Target, an HD domain-containing protein from Bacillaceae (possibly one domain of it): MSVIQKAISFAAKAHKNQYRKSTDIPYITHPFAVGMLLQEAKCTDAVVAAGILHDTIEDTSTTFEELTEHFGVQIANLVRVASEHDKSLPWSQRKQHTIDMLKDAN

Starting nanobody: QVQLQESGGGLVQAGGSLRLSCAASGYTFSSYFHGWYRQAPGKEREFVAAISSGGLTIYADSVKGRFTISRDNAKNTVYLQMNSLKPEDTAVYYCAARDVLSGEYDYWGQGTQVTVSS

Folding the sequences together gives this model.
Amino acid sequence: MSVIQKAISFAAKAHKNQYRKSTDIPYITHPFAVGMLLQEAKCTDAVVAAGILHDTIEDTSTTFEELTEHFGVQIANLVRVASEHDKSLPWSQRKQHTIDMLKDAN
Amino acid sequence: QVQLQESGGGLVQAGGSLRLSCAASGYTFSSYFHGWYRQAPGKEREFVAAISSGGLTIYADSVKGRFTISRDNAKNTVYLQMNSLKPEDTAVYYCAARDVLSGEYDYWGQGTQVTVSS
Repeated sequence: MSVIQKAISFAAKAHKNQYRKSTDIPYITHPFAVGMLLQEAKCTDAVVAAGILHDTIEDTSTTFEELTEHFGVQIANLVRVASEHDKSLPWSQRKQHTIDMLKDAN
Repeated sequence: QVQLQESGGGLVQAGGSLRLSCAASGYTFSSYFHGWYRQAPGKEREFVAAISSGGLTIYADSVKGRFTISRDNAKNTVYLQMNSLKPEDTAVYYCAARDVLSGEYDYWGQGTQVTVSS
């Protein structure tokens, strides 16, 4: 199973029963869209996987140690840096910043 | 029938600006990812920029900071604002659309020529 497939499976489980604000759309669709954009830009599989996983530490019970065990320290560090917060900016600007940071880390 | 029609290409001097438009019909525009690609003579088609259905964007390194992709769901139109143009930006520019579930772009426009003279 590719690292991208593993990231999708992991994130889908971690975000189970989470939904996009005011909808019945599963939250996983957001991290998946981030992964698709990064892949479109020809980012490495590690960066794409980090994009898919980027909200797992922030929005679920997932820990950095758990990500390290499943994906290794490189991906776990990318997720931690991408999870680094948030100021008073709107959600969309924070998520665009996440994409930009991951693209630059490629 | 699905149609993607690019417009706004032309001849411009280096340092100038152009705005490309891609008018779309025949599908649910708001649920699709859209992208701009370009192909110069003798070169492979290359990625320029993409925008998700939710409005998130990503750019090729060669255009980041100079080009801006945007979308207007009310007008079923995708835009590419191109600033600080260089002769190396000379190419045919293609608009493309993909469903979130598709592994490939489903639809492509016919292209519009952009020529940047020094």

The site is helical and spans two stretches of the target. Thr29 to Ala41 is largely hydrophobic, with an acid at Glu40, while Lys95 to Asp104 surrounds Ile99 with polar and charged residues. The nanobody meets it with all three CDRs and part of the framework. Numbering is sequential along each chain, not an antibody scheme.

All structures and binding changes here are computed predictions, not lab measurements. Each variant is built on and compared with the parent, the best design so far.

## Variant 1

L56I+I58L+D99V ranks far worse than the starting design. In the parent's CDR2, Leu56 rests against target Lys95, Gln96 and Ile99, and Ile58 bridges both stretches through Leu37, Leu38, Ala41, Ile99 and Lys103. CDR3 Asp99 has no steady contact. The variant cannot be placed confidently on the target. Altered branching in CDR2 may spoil the fit, but the substitutions cannot be separated here.

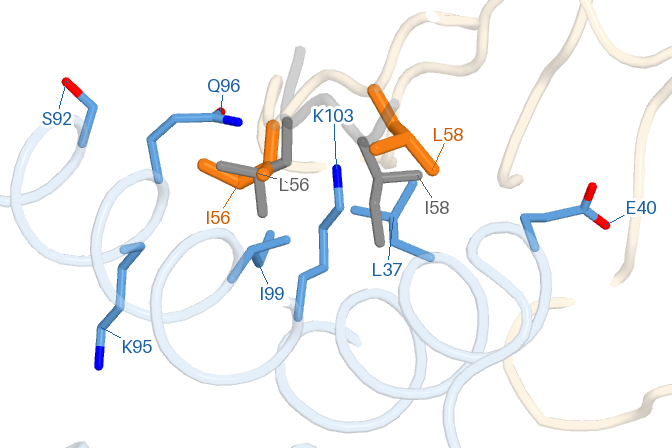
L56I and I58L near target Leu37, Gln96, Ile99 and Lys103, with old side chains gray, new ones orange and target residues blue. Each close-up shows one of several predicted models, with close polar atoms joined by dashes; the discussion ignores those that don't recur across predictions.

## Variant 2

With Y105E, predicted binding is much weaker. CDR3 Tyr105 lies against target Glu40 and hydrogen bonds to it, whereas the glutamate variant has no reliable pose. Losing the ring and putting one acid beside another is a plausible cause.

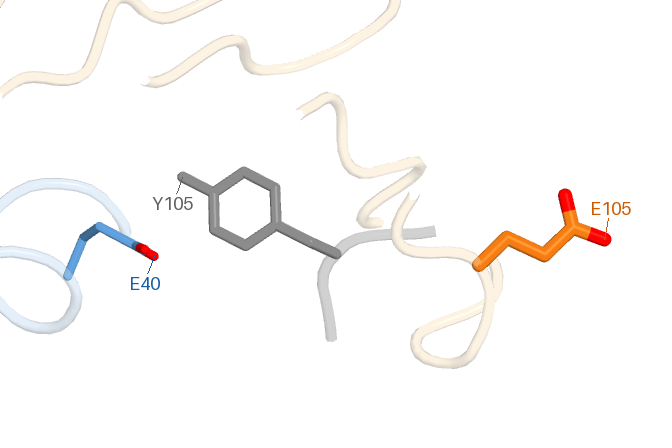
Y105E laid onto the parent's pose, beside target Glu40.

## Variant 3

R98K is expected to be a stronger binder and becomes the parent. Like arginine, this CDR3 lysine forms a salt bridge with target Glu40, but it also packs against Met36. Nearby, binder Val100 picks up target Phe32. The slimmer cation may let the loop settle closer to the hydrophobic surface.

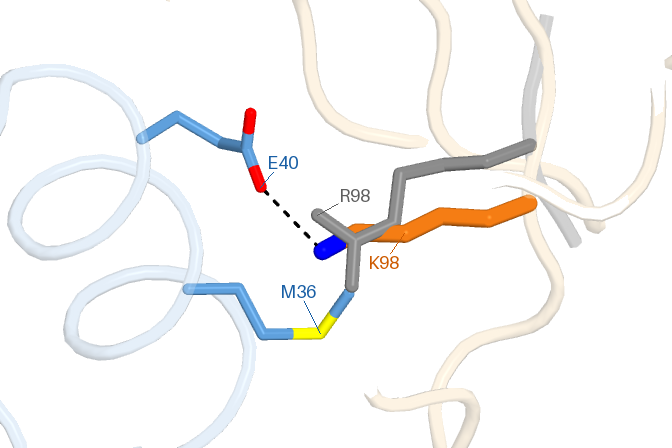
R98K with target Met36 and Glu40.

## Variant 4

A50L ranks far worse. CDR2 Ala50 only grazes target Leu37, while leucine packs against Leu37 and Glu40. However, binder Val100 loses target Phe32, and binder Tyr105 loses its hydrogen bond to Glu40. In this parent, the added bulk seems to come at CDR3's expense.

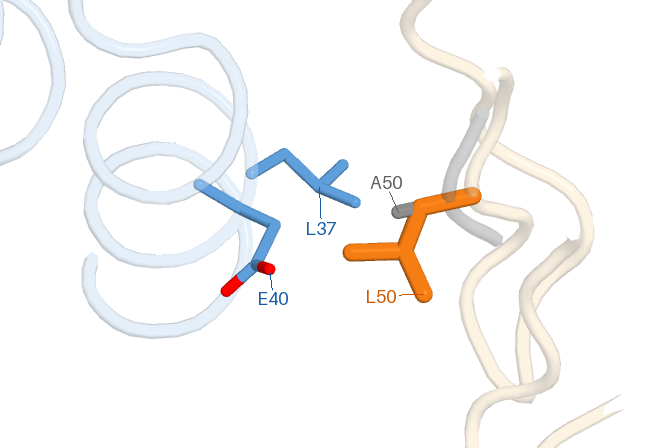
A50L with target Leu37 and Glu40.

## Variant 5

Predicted binding is much weaker for I51Y+T57A+Y105D. In CDR2, position 51 hardly reaches target Leu37 with either residue, and Ala57 keeps the backbone hydrogen bond to Gln96 but loses threonine's additional one. Asp105 gives up tyrosine's contacts with Glu40.

Elsewhere, binder Ser52 packs on target Leu37, Leu56 leaves Gln96, and framework Asp61 comes close to the like-charged target Asp104. The acid at 105 is a suspect, given Y105E, but is not isolated.

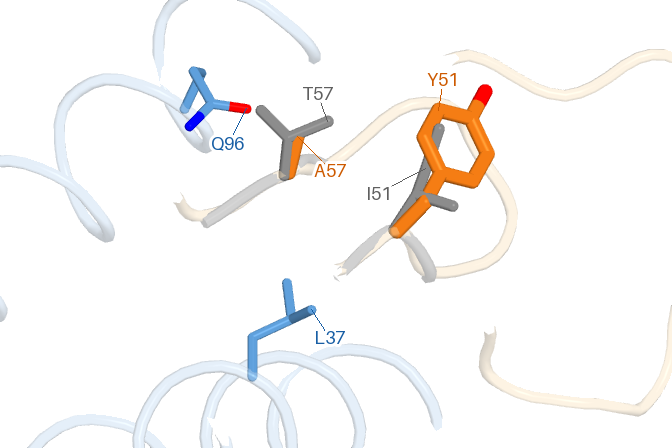
T57A and I51Y with target Leu37 and Gln96.

## Variant 6

I58F+L101M+Y105R is expected to be a much weaker binder. It replaces the bridging Ile58, the Tyr105 beside target Glu40, and CDR3 Leu101, which has no steady contact. No dependable pose emerges. Arginine could in principle pair with Glu40, but any benefit is hidden in this combination.

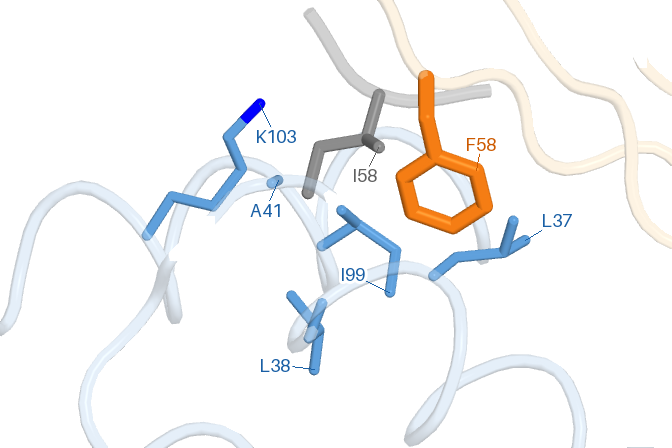
I58F among target Leu37, Leu38, Ala41, Ile99 and Lys103.

## Variant 7

A50L+G55E+V100M ranks better and becomes the parent. Where Val100 packed on target Phe32, the longer, flexible Met100 spreads across Thr29, Phe32, Ala33 and Met36. Leu50 again meets Leu37 and Glu40, while CDR2 Glu55, like the glycine it replaces, only brushes Gln96. Framework Tyr37 gains packing against target Glu40, and Tyr105 again loses its hydrogen bond.

A50L alone ranked far worse, so context matters. Methionine's reach may preserve the CDR3 packing that valine lost, though neither V100M nor G55E is tested alone.

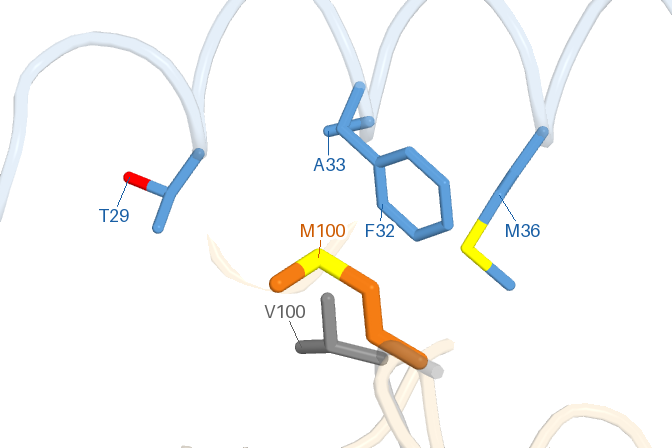
V100M with target Thr29, Phe32, Ala33 and Met36.

## Variant 8

F33I makes predicted binding much weaker. CDR1 Phe33 covers target Ala33, Met36 and Leu37, and with isoleucine there is no trustworthy pose. Both residues are hydrophobic, so the ring's reach and flat face probably matter.

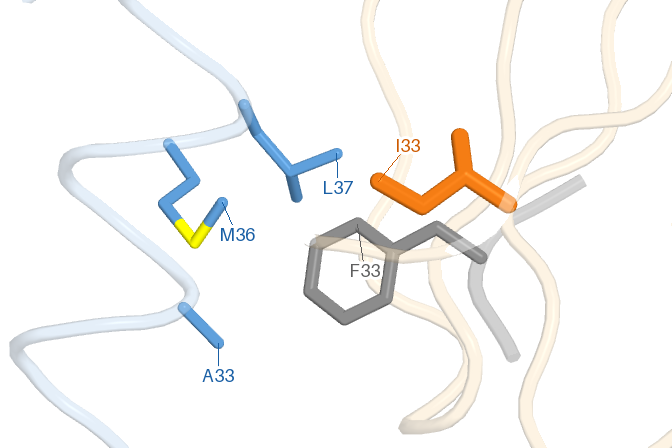
F33I with target Ala33, Met36 and Leu37.

## Variant 9

On its own, I58L ranks far worse. Ile58 fits among target Leu37, Leu38, Ala41, Ile99 and Lys103, but its isomer yields no reliable placement. With size and hydrophobicity nearly unchanged, the branch point appears important. This substitution could account for variant 1, although that had a different parent.

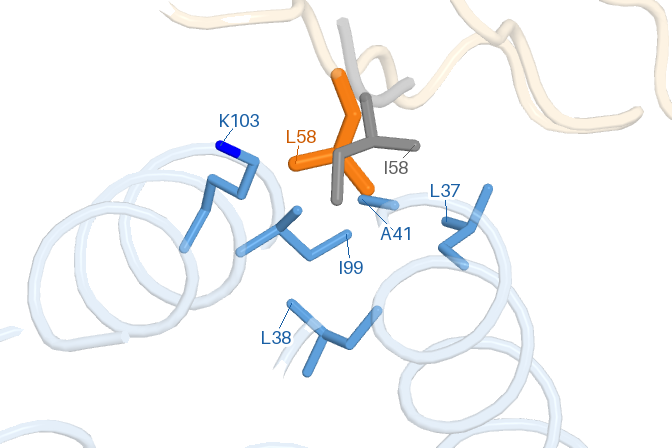
I58L among target Leu37, Leu38, Ala41, Ile99 and Lys103.

## Variant 10

F33R+T57S+Y59L is expected to be a much weaker binder. The pose becomes uncertain, so new contacts cannot be read. Serine retains a hydroxyl at 57, and CDR2 Tyr59 only skims target Lys103 in the parent. A charge replacing Phe33 on the hydrophobic patch is the likeliest cause, consistent with F33I but not isolated.

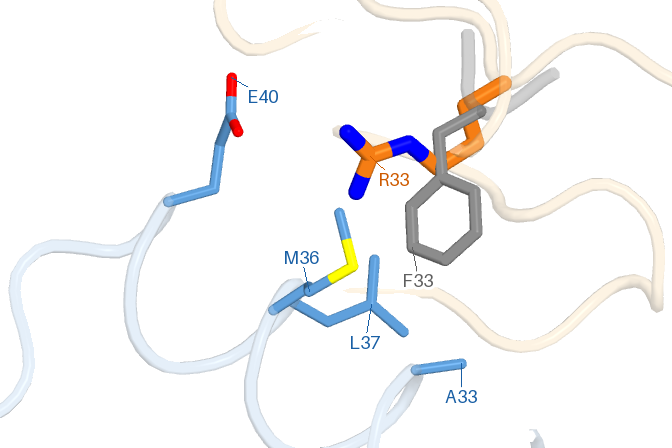
F33R with target Ala33, Met36, Leu37 and Glu40.

## Variant 11

Y59Q leaves predicted binding about the same, and the parent stays. Glutamine, like tyrosine, makes only marginal contact with target Lys103, suggesting that the ring contributes little.

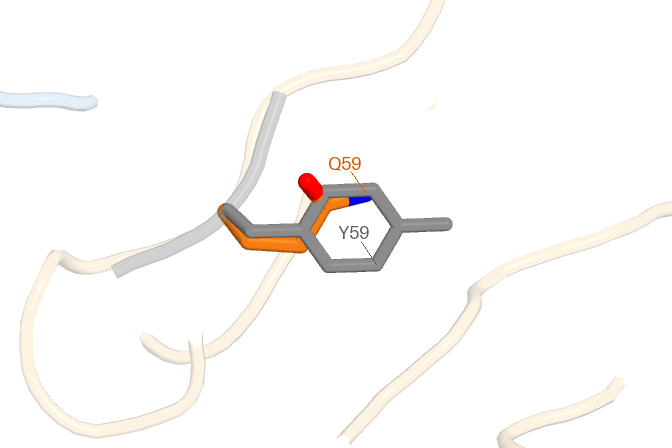
Y59Q, with no target residue close enough to draw.

## Variant 12

L50A+L56S+I58L ranks far worse. It removes the leucine against target Leu37 and Glu40, shrinks the one against Lys95 and Ile99, and reshapes the bridging residue. No pose can be trusted. Because I58L alone does the same, this says little about the other two substitutions.

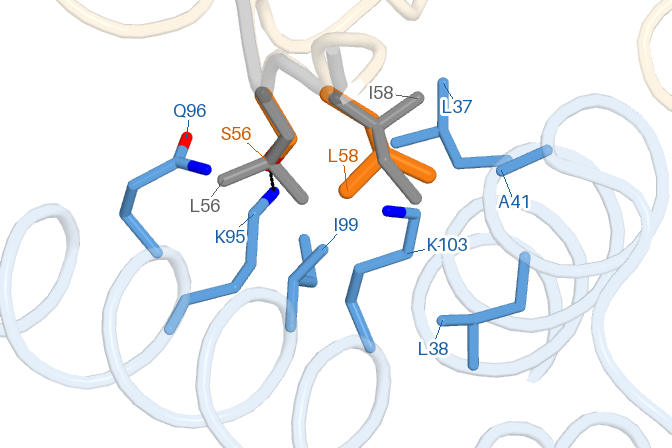
I58L and L56S near target Leu37, Leu38, Ala41, Lys95 and Ile99.

## Variant 13

T57V ranks about level with the parent and is not kept. Valine has threonine's shape without the hydroxyl, so the side-chain hydrogen bond to target Gln96 goes while the backbone one remains. The hydroxyl looks dispensable.

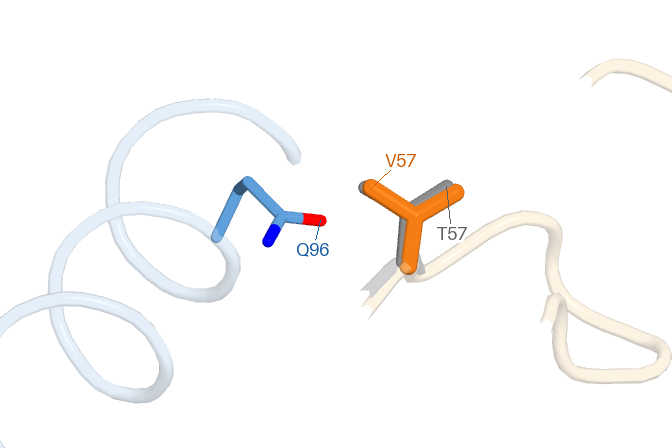
T57V beside target Gln96.

## Variant 14

Predicted binding is essentially unchanged with Y59M, so the parent stays. Tyrosine's glancing contact with target Lys103 becomes a backbone hydrogen bond. That bond needs no particular side chain and brings no evident gain.

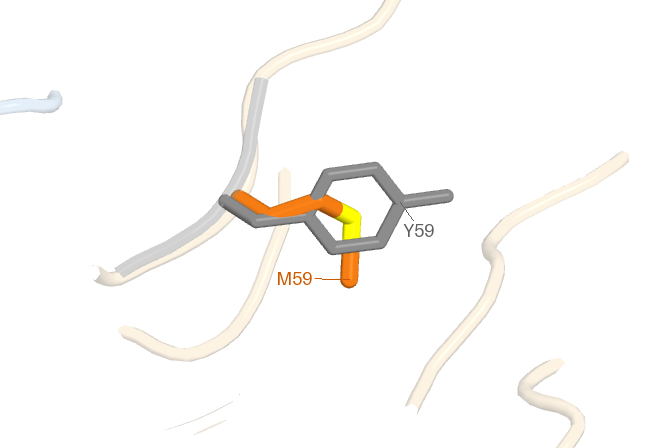
Y59M, with no target residue near enough to show.

## Variant 15

I58F is expected to be a much weaker binder. Isoleucine's packing across both target stretches gives way to an uncertain pose. The ring is probably too bulky for the space between Leu37 and Ile99. With I58L, this points to a need for a specific shape.

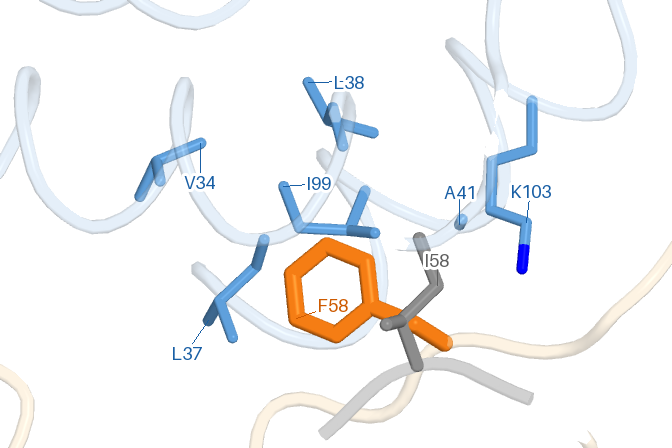
I58F among target Val34, Leu37, Leu38, Ala41, Ile99 and Lys103.

## Variant 16

E55D+T57A+Y59D ranks about the same and is not carried forward. Position 55 still only brushes target Gln96, and Ala57 retains just the backbone bond to it. Asp59 gains a salt bridge and a backbone hydrogen bond with Lys103, while binder Tyr37 loses its packing on Glu40.

The gains and losses may cancel, or each may be small, as exposed salt bridges often are. T57A now looks an unlikely cause of variant 5's drop.

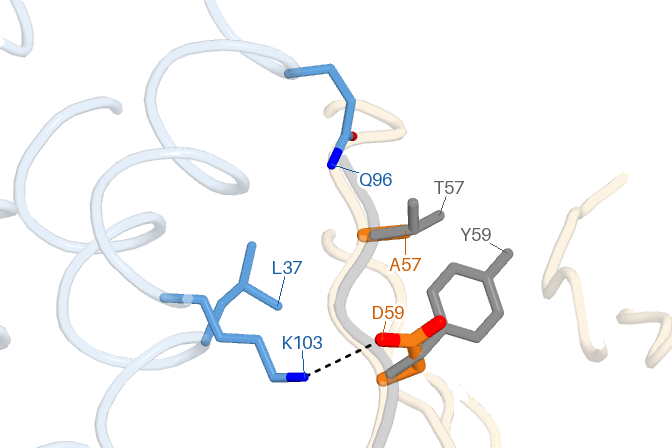
T57A and Y59D with target Leu37, Gln96 and Lys103.

## Variant 17

With L56Y, predicted binding is weaker. Tyrosine keeps leucine's contacts with target Lys95 and Ile99 and adds Ser92 and Gln96, but binder Met100 loses target Phe32. The larger ring may shift the nanobody, trading hydrophobic packing for a more polar edge.

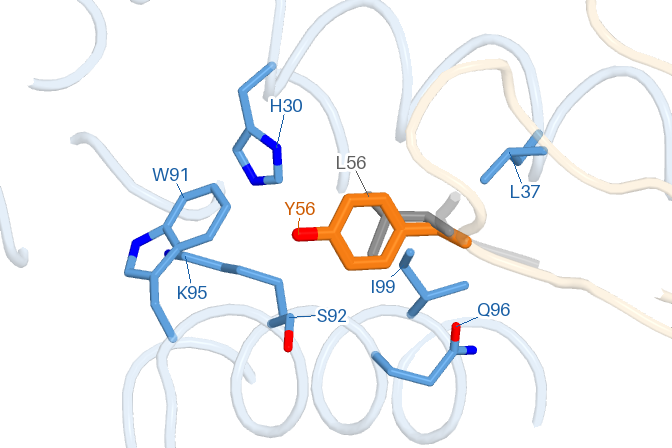
L56Y near target Trp91, Ser92, Lys95, Gln96 and Ile99.

## Variant 18

L56V ranks far worse. Leucine reaches target Lys95 and Ile99, whereas the valine variant has no dependable pose. A shorter side chain, branched next to the backbone, probably cannot fill the same space.

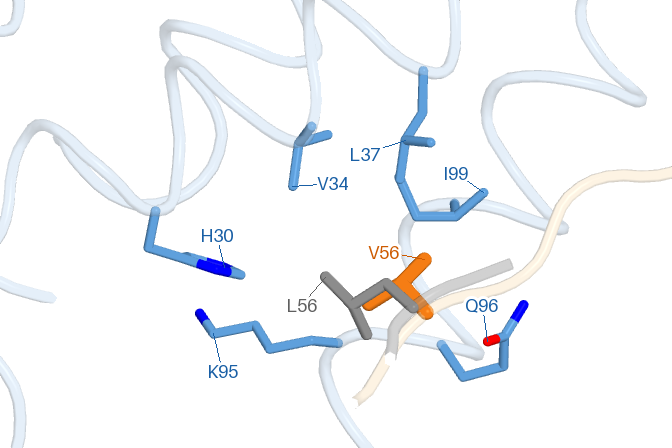
L56V near target Leu37, Lys95, Gln96 and Ile99.

## What the target wants

The best design is variant 7, which carries A50L+G55E+R98K+V100M. It ranks far better than the start, and its predicted interface is moderately confident.

Final nanobody: QVQLQESGGGLVQAGGSLRLSCAASGYTFSSYFHGWYRQAPGKEREFVALISSGELTIYADSVKGRFTISRDNAKNTVYLQMNSLKPEDTAVYYCAAKDMLSGEYDYWGQGTQVTVSS

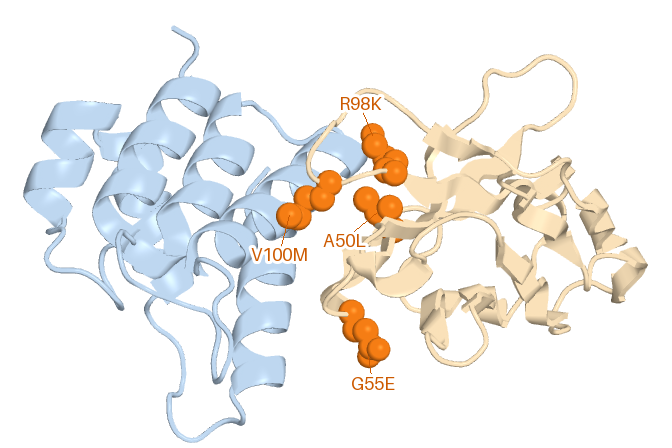
The final complex, with the target pale blue, the binder pale orange and side chains that differ from the start as orange spheres.

The predictions favor closely fitted hydrophobic side chains. On the binder, that means Ile58 bridging the two helical stretches, the Phe33 ring over target Ala33, Met36 and Leu37, and Leu56 against Lys95 and Ile99. Met100 covers the patch around target Phe32, but it and Leu50 are supported only as a set with Glu55.

Around target Glu40, the predictions prefer lysine to arginine at binder position 98, with framework Tyr37 supplying a hydrogen bond and Phe47 packing alongside. Framework Asp61 and Lys64 pair with target Lys103 and Asp104, though neither was varied. Binder positions 57 and 59 are tolerant, and 55 accepts either acid.

The predictions argue against reshaping positions 33, 56 or 58, even conservatively, against an acid at 105, and against A50L alone. Extra contacts are no guarantee of stronger predicted binding, especially when CDR3 loses its hold on target Phe32.